Interviewer: The target is profilin from Streptomyces: MRERWQKFMGQGDDFGDQYQRPGGQWSTKPGDEWQQYMDYYLMGSGAFSSGVILDFEGRTLATSYDIQVTEKEGYLLGALVDEPENLGTRSVRIGGNEYANLGHEVRTLYGSNGFNGFLAAKSRTALVACLYVEGQPRSDASNVLEKFVDFLVKKGL

The starting binder is an antibody Fv: VH: EVQLVQSGAEVKKPGASVKVSCKASGYTFTNYVIHWVRQAPGQGLEWIGYINPGSGAFTYRRKFQGRVTMTADTSTSTVYMELSSLRSEDTAVYYCARLYHPLSDDKRDYWGQGTLVTVSS VL: DVQVTQSPSSLSASVGDRVTITCRSSQSNSSPLSETVLSWYLHKPGKAPQLLIYEASNRASGVPDRFSGSGSGTDFTLTISSLQPEDFATYYCQQLYNPTLTFGQGTKVEIK

Backbone model:
Amino acid sequence: MRERWQKFMGQGDDFGDQYQRPGGQWSTKPGDEWQQYMDYYLMGSGAFSSGVILDFEGRTLATSYDIQVTEKEGYLLGALVDEPENLGTRSVRIGGNEYANLGHEVRTLYGSNGFNGFLAAKSRTALVACLYVEGQPRSDASNVLEKFVDFLVKKGL
Amino acid sequence: EVQLVQSGAEVKKPGASVKVSCKASGYTFTNYVIHWVRQAPGQGLEWIGYINPGSGAFTYRRKFQGRVTMTADTSTSTVYMELSSLRSEDTAVYYCARLYHPLSDDKRDYWGQGTLVTVSS
Amino acid sequence: DVQVTQSPSSLSASVGDRVTITCRSSQSNSSPLSETVLSWYLHKPGKAPQLLIYEASNRASGVPDRFSGSGSGTDFTLTISSLQPEDFATYYCQQLYNPTLTFGQGTKVEIK
Repeated sequence: MRERWQKFMGQGDDFGDQYQRPGGQWSTKPGDEWQQYMDYYLMGSGAFSSGVILDFEGRTLATSYDIQVTEKEGYLLGALVDEPENLGTRSVRIGGNEYANLGHEVRTLYGSNGFNGFLAAKSRTALVACLYVEGQPRSDASNVLEKFVDFLVKKGL
Repeated sequence: EVQLVQSGAEVKKPGASVKVSCKASGYTFTNYVIHWVRQAPGQGLEWIGYINPGSGAFTYRRKFQGRVTMTADTSTSTVYMELSSLRSEDTAVYYCARLYHPLSDDKRDYWGQGTLVTVSS
Repeated sequence: DVQVTQSPSSLSASVGDRVTITCRSSQSNSSPLSETVLSWYLHKPGKAPQLLIYEASNRASGVPDRFSGSGSGTDFTLTISSLQPEDFATYYCQQLYNPTLTFGQGTKVEIK
């Protein structure tokens, strides 16, 4: 397969770089870069176990393979990031996981379930939600998320 | 302490395959990407690709597409790079590395010791 | 297709000399998600590459003050202000342009 693919595409040394995940996705289009950014920058940072990037309607732009965030979960999370009211009595579901002890700092919503937790924040165009587990300090997770969102904002995203 | 320990030198004939291992220790294996880089004799450094052991996502430089396969075994904290249809120009020292990451607080590189792969008749 | 070109490919210098190496990328930050992260490496035979400069201008831990990096966009420079005996090596720039990572062809700094 790999040898036939190379022969099919030609004999050159450099066909350009290709991105691939389990499941065989190949893309250099805008928008598809969300998944590349997640896999390299967010999930490769050491601070998180899982994550998702959503549009403001709660639709998935990128996701780690180990969680499934529904459109409803995403929309409600985004609404709470915008208007963080009654946090002391609320919980939020992200990828089927329930989090309580909600708090909000500037643009970032956070919560916990024992030693596990989440952080979520919006850029200009996207909602980024990341999960950390025991052994991943919340302070490190917060720093990485803030840098990533700043990065998106700087790029107009 | 972060360490990457690679498998030993290999001698191969043209047309064969080689599989180099890179065992990681001292950090959470699934939380960082691992890059593969090679240097042929008298040549510069050449990036081959990366794998994210946690997600299984990978990227190969287009030059190697169809000949390289990267895998990870989370139970042993080991990544593998397999290069097939070997040619004499694939003779090189192959490195695995956990490179500096722009979003990580750790601004250091960690490199394996290198694995010499010699392709000769 | 992302290319990174170093200049010069080799140079001869004496201890105490000021050395300047340049790196030009064929790709700038034209895409909203594309990011150019430019690093400089030192490489000696028989050793793994050593990170000198990350994000164009930041010295890595333990790197002496004589090493400095500058530049943005497509043009970057590594300067060694006063060359020392241990600085004779091959230097590489390295560009991260997601999802790819590219090394320049290298600059060999040799004793005159």

How does it sit?

Designer: It centres on the target helix carrying Y40 and Y41. With each chain numbered sequentially, heavy-chain V33, H35 and Y50 surround target Y40, while heavy-chain L103 lies against target Y41, V144, K147 and F148. Every structure and outcome here is computed, and none is measured in an assay.

Interviewer: What does light-chain P99→L do?

Designer: It ranks better and becomes the baseline. In CDR-L3, proline contacts target Q36, whereas leucine also reaches F15, Y40 and Y41. Covering those aromatic rings probably helps.

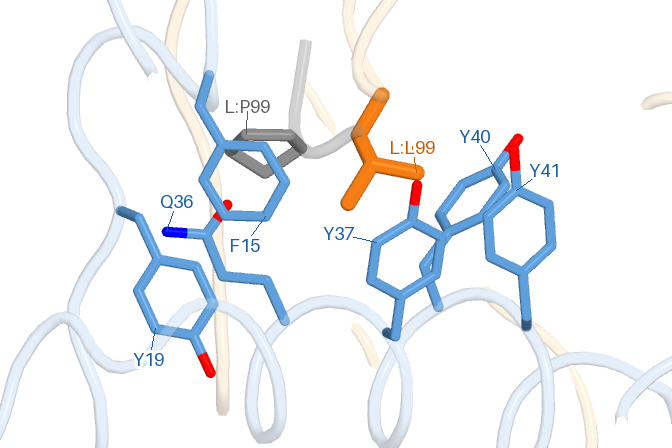
Light-chain P99→L near target Q36, Y40 and Y41, with the old side chain gray, the new one orange and target residues blue. Only one of the repeated predictions is pictured each time, with dashes for its possible hydrogen bonds; the text goes by what most predictions agree on, which may be fewer bonds.

Interviewer: And heavy-chain P102→R?

Designer: That ranks worse. This CDR-H3 proline rests on target Y41, while arginine only grazes F151. The loop may miss both the packing and proline's stiffness.

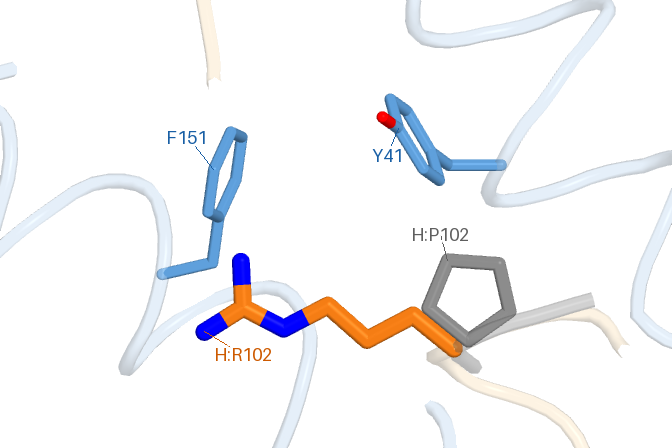
Heavy-chain P102→R with target Y41 and F151.

Interviewer: What about heavy-chain A57→R, in CDR-H2?

Designer: It ranks far better and is carried forward. Alanine touches target Y19 and D39. In a shifted pose, arginine lies along target Q35, forms a salt bridge with D39 and hydrogen-bonds to the T63 backbone. Its length and positive charge seem well matched to this acidic spot.

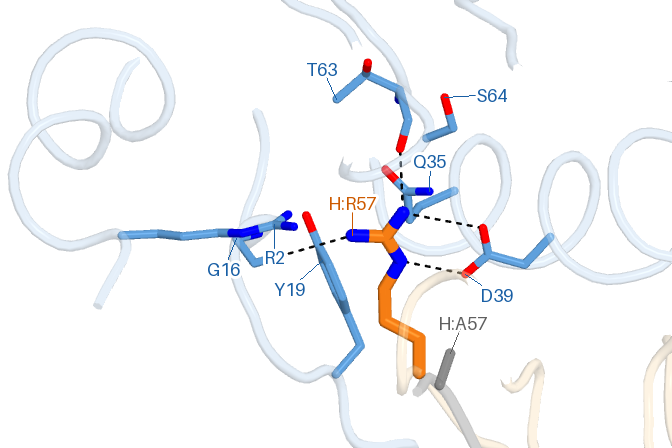
Heavy-chain A57→R with target Q35, D39 and T63.

Interviewer: How does heavy-chain N31→S/F58→A with light-chain L99→P fare?

Designer: Worse than the baseline. The CDR-H1 serine adds hydrogen bonds to target Q136 and the F48 backbone, and position 58 stays peripheral. Proline, however, gives up target Q36 and Y37. That loss may matter, though the mutations cannot be separated here.

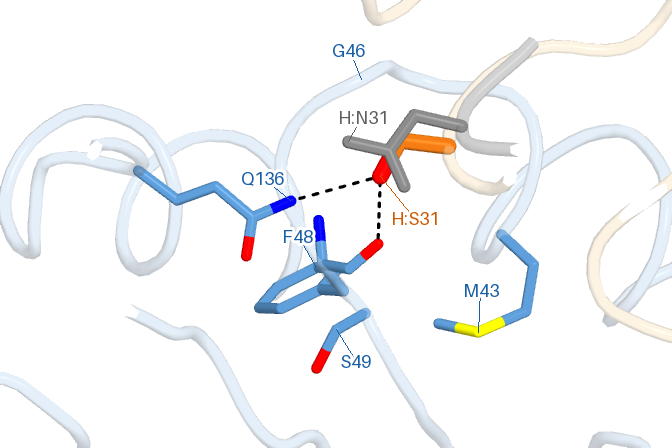
Heavy-chain N31→S with target G46, F48 and Q136.

Interviewer: And heavy-chain R57→V/T59→Q with light-chain L33→F?

Designer: This variant ranks far worse. Valine cannot make arginine's bonds to target D39 and T63, a plausible cause. Glutamine brushes target Q36 as threonine does, and the CDR-L1 phenylalanine trades a faint contact with target F151 for packing against F8. Either could also contribute.

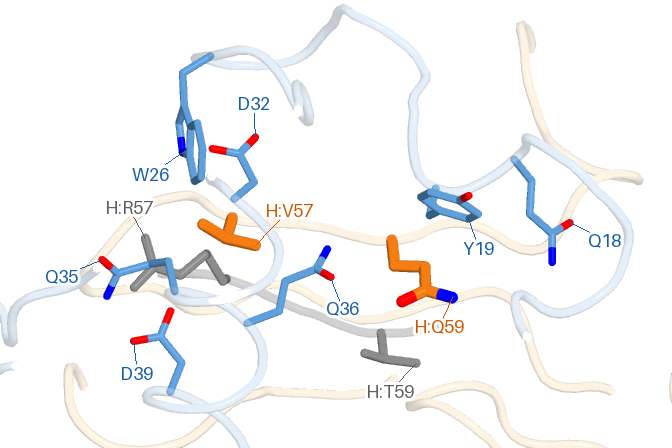
Heavy-chain R57→V/T59→Q with target Q35, Q36 and D39.

Interviewer: What happens with heavy-chain Y32→Q/G54→S/R57→L?

Designer: It ranks worse. Leucine lies against target Y19 and D39 but offers no charge to pair with the aspartate. Glutamine keeps target G46 and loses S45, and serine finds no lasting partner. The missing salt bridge is again a suspect.

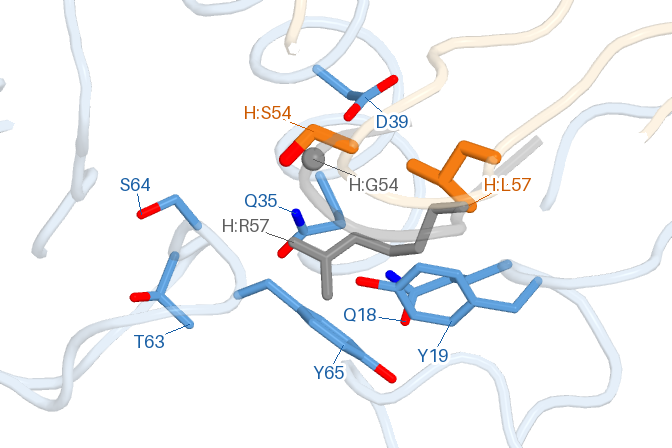
Heavy-chain G54→S/R57→L with target Y19, D39 and Y65.

Interviewer: What about light-chain L99→P alone?

Designer: Far worse. Leucine covers target Q36, Y37, Y40 and Y41, while proline here holds no stable contact. The pose moves, and heavy-chain H35 stops packing against target Y40. In this baseline, leucine appears to help seat the helix.

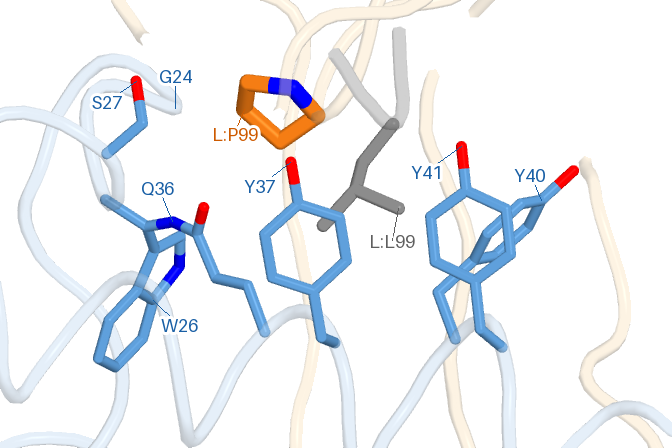
Light-chain L99→P with target Q36, Y37, Y40 and Y41.

Interviewer: And heavy-chain F58→T?

Designer: The ranking is about level, so the baseline stays. Phenylalanine only skims target Q20, and threonine has no consistent contact, so there seems little to lose.

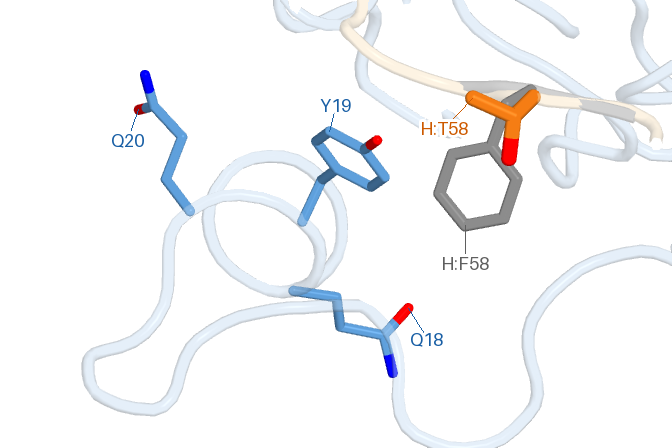
Heavy-chain F58→T with target Q18, Y19 and Q20.

Interviewer: Next door, heavy-chain T59→S?

Designer: It ranks worse. Both side chains brush target Q36, and serine also grazes S27. The pose shifts, but the contacts do not explain the drop.

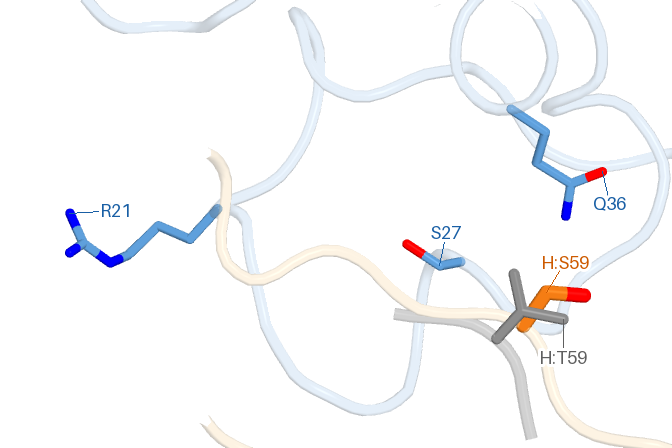
Heavy-chain T59→S with target S27 and Q36.

Interviewer: What does heavy-chain H101→K do in CDR-H3?

Designer: It ranks far worse, and the variant cannot be placed reliably. Histidine fits against target Y40, Y41, G44 and S45 and hydrogen-bonds to the Y40 backbone. A long, charged lysine may be hard to accommodate there.

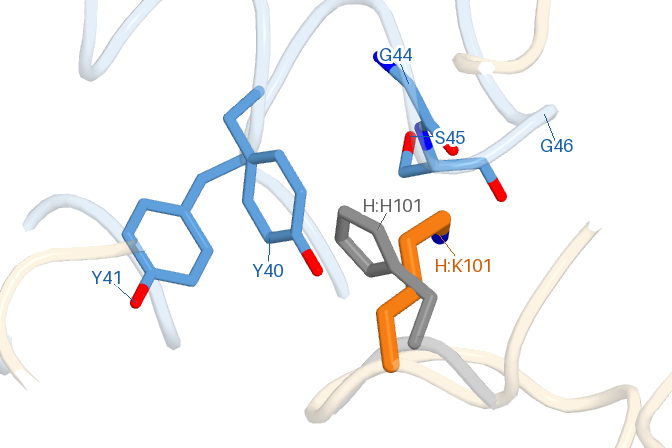
Heavy-chain H101→K, overlaid on the baseline pose, with target Y40, Y41 and G44.

Interviewer: And heavy-chain Y50→L?

Designer: Also far worse. The CDR-H2 tyrosine presses against target Y40. Leucine loses that contact, and heavy-chain H35 loses its packing there too, suggesting that the large ring helps hold this pocket together.

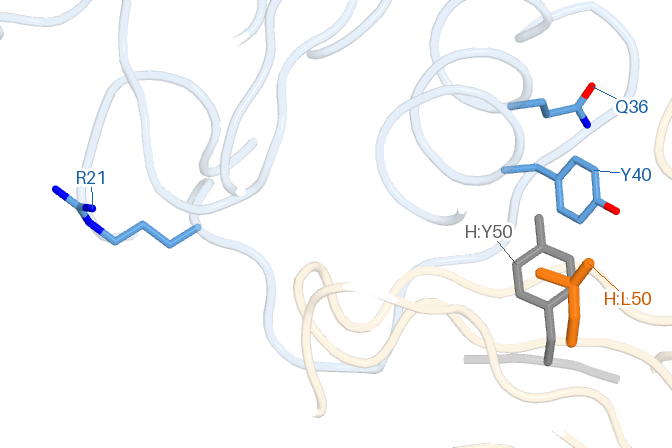
Heavy-chain Y50→L with target Q36 and Y40.

Interviewer: How about heavy-chain H101→N with light-chain N98→D/L99→P?

Designer: It ranks better, and all three mutations enter the baseline. Where histidine hydrogen-bonds to the backbone of target Y40, asparagine also bonds to those of Y41 and G44. Aspartate replaces a glancing contact at target Y37 with a salt bridge to K155. Proline keeps target Y40 and Y41 but loses Q36 and Y37.

In the shifted pose, heavy-chain T59 bonds to target Q36 and heavy-chain D105 pairs with target K147. Since proline alone ranks far worse, the gain probably comes from one or both polar mutations.

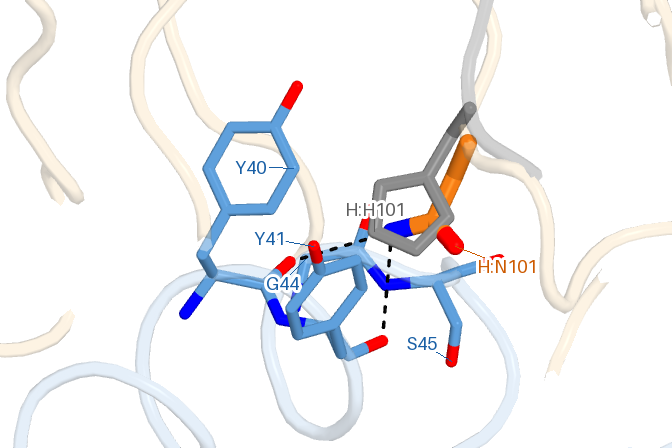
Heavy-chain H101→N with target Y40, Y41, G44 and S45.

Interviewer: What does heavy-chain F58→T do on this baseline?

Designer: It ranks about the same and is not kept. Phenylalanine now rests on target P22, while threonine skims G24 and W26. That packing appears dispensable.

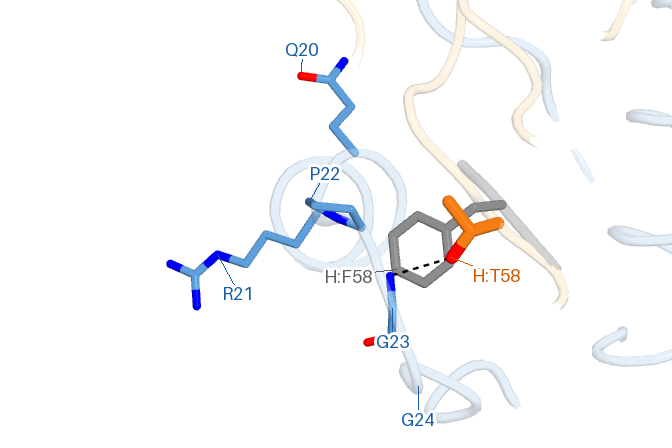
Heavy-chain F58→T with target P22 and G24.

Interviewer: And heavy-chain G54→R/L103→E with light-chain S31→L?

Designer: Far worse, with no dependable pose. In the baseline, the glycine and serine only graze target S64 and F151, respectively, but heavy-chain L103 nestles among target Y41, V144, K147 and F148. A carboxylate in that largely hydrophobic patch is a likely problem, though it is not tested alone.

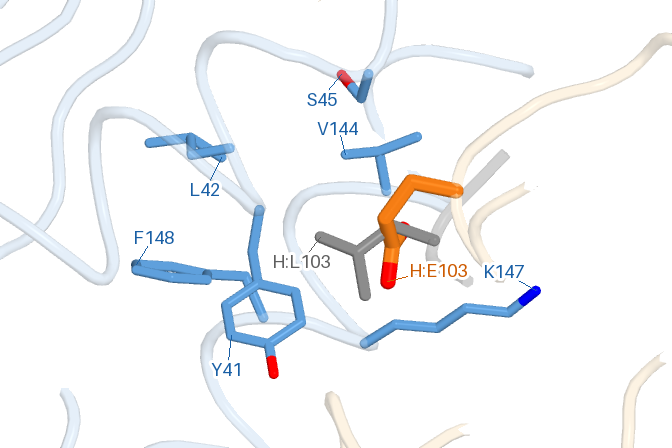
Heavy-chain L103→E, overlaid on the baseline pose, with target Y41, V144, K147 and F148.

Interviewer: What about heavy-chain H35→M/R57→Q/F58→Q?

Designer: This ranks far worse too, and its placement is uncertain. It removes the histidine that hydrogen-bonds to target Y40, the arginine paired with target D39 and the ring against target P22. Given the tolerance at position 58, the first two are likelier causes.

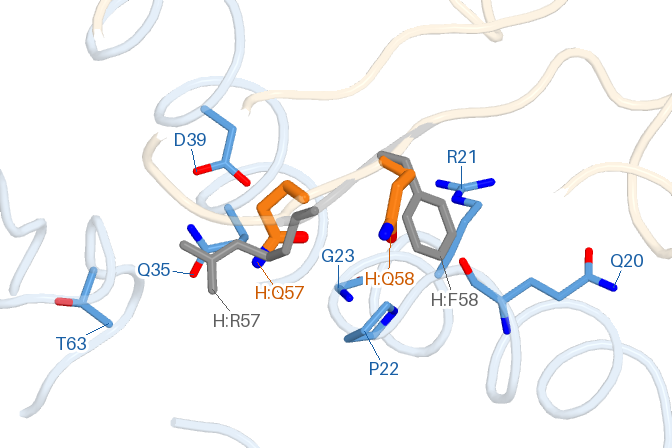
Heavy-chain R57→Q/F58→Q, overlaid on the baseline pose, with target P22, D39 and T63.

Interviewer: And heavy-chain S104→D?

Designer: It ranks far worse. Either residue only brushes target S45, so the local contacts do not explain it. The pose shifts, and packing is lost between heavy-chain N52 and target D39 and between light-chain L33 and target K147. Another negative charge beside heavy-chain D105 might disturb CDR-H3.

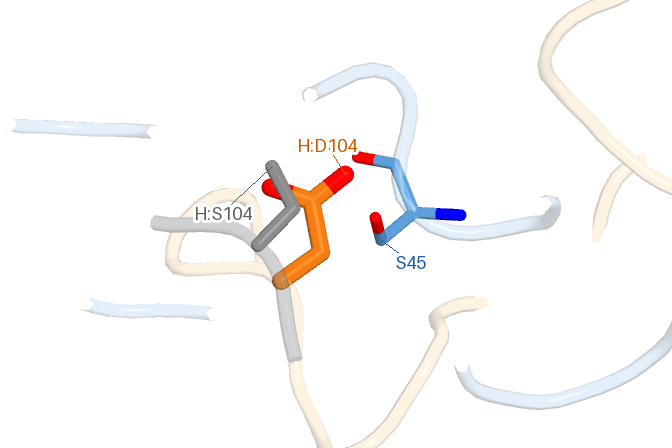
Heavy-chain S104→D with target S45.

Interviewer: How does heavy-chain F58→K fare?

Designer: The ranking is essentially unchanged, and the baseline stands. Lysine exchanges packing against target P22 for a faint touch on D14, consistent with a tolerant position at the rim.

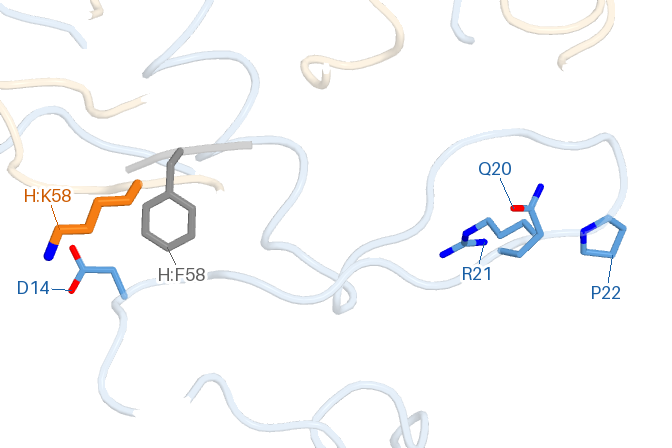
Heavy-chain F58→K with target D14 and P22.

Interviewer: Which design ranks best overall?

Designer: The one with heavy-chain A57→R/H101→N and light-chain N98→D, with light-chain position 99 back at proline. It ranks far better than the start, and its interface is predicted with confidence. Its sequence is: VH: EVQLVQSGAEVKKPGASVKVSCKASGYTFTNYVIHWVRQAPGQGLEWIGYINPGSGRFTYRRKFQGRVTMTADTSTSTVYMELSSLRSEDTAVYYCARLYNPLSDDKRDYWGQGTLVTVSS VL: DVQVTQSPSSLSASVGDRVTITCRSSQSNSSPLSETVLSWYLHKPGKAPQLLIYEASNRASGVPDRFSGSGSGTDFTLTISSLQPEDFATYYCQQLYDPTLTFGQGTKVEIK

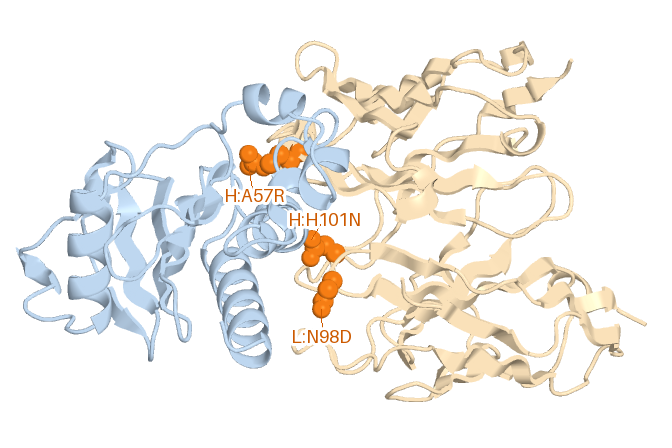
The whole final complex, with the target pale blue, the binder pale orange and side chains that differ from the start as orange spheres.

Interviewer: What does this target want from a binder?

Designer: The predictions favor enclosing target Y40 and Y41. On the heavy chain, that means histidine at 35, an aromatic ring at 50, proline at 102 and a hydrophobic residue at 103. Around that core, they favor arginine at heavy-chain 57 for target D39. They also favor, as a combination, a compact neutral hydrogen-bond donor at heavy-chain 101 and an acid at light-chain 98 facing target K155. Leucine beats proline at light-chain 99 when compared alone, but is untested alongside that pair.

Heavy-chain 58 tolerates threonine or lysine. Elsewhere on that chain, the predictions disfavor leucine at 50, serine at 59, lysine at 101, arginine at 102 and aspartate at 104. Combined mutations also argue against an uncharged residue at 57 or an acid at 103.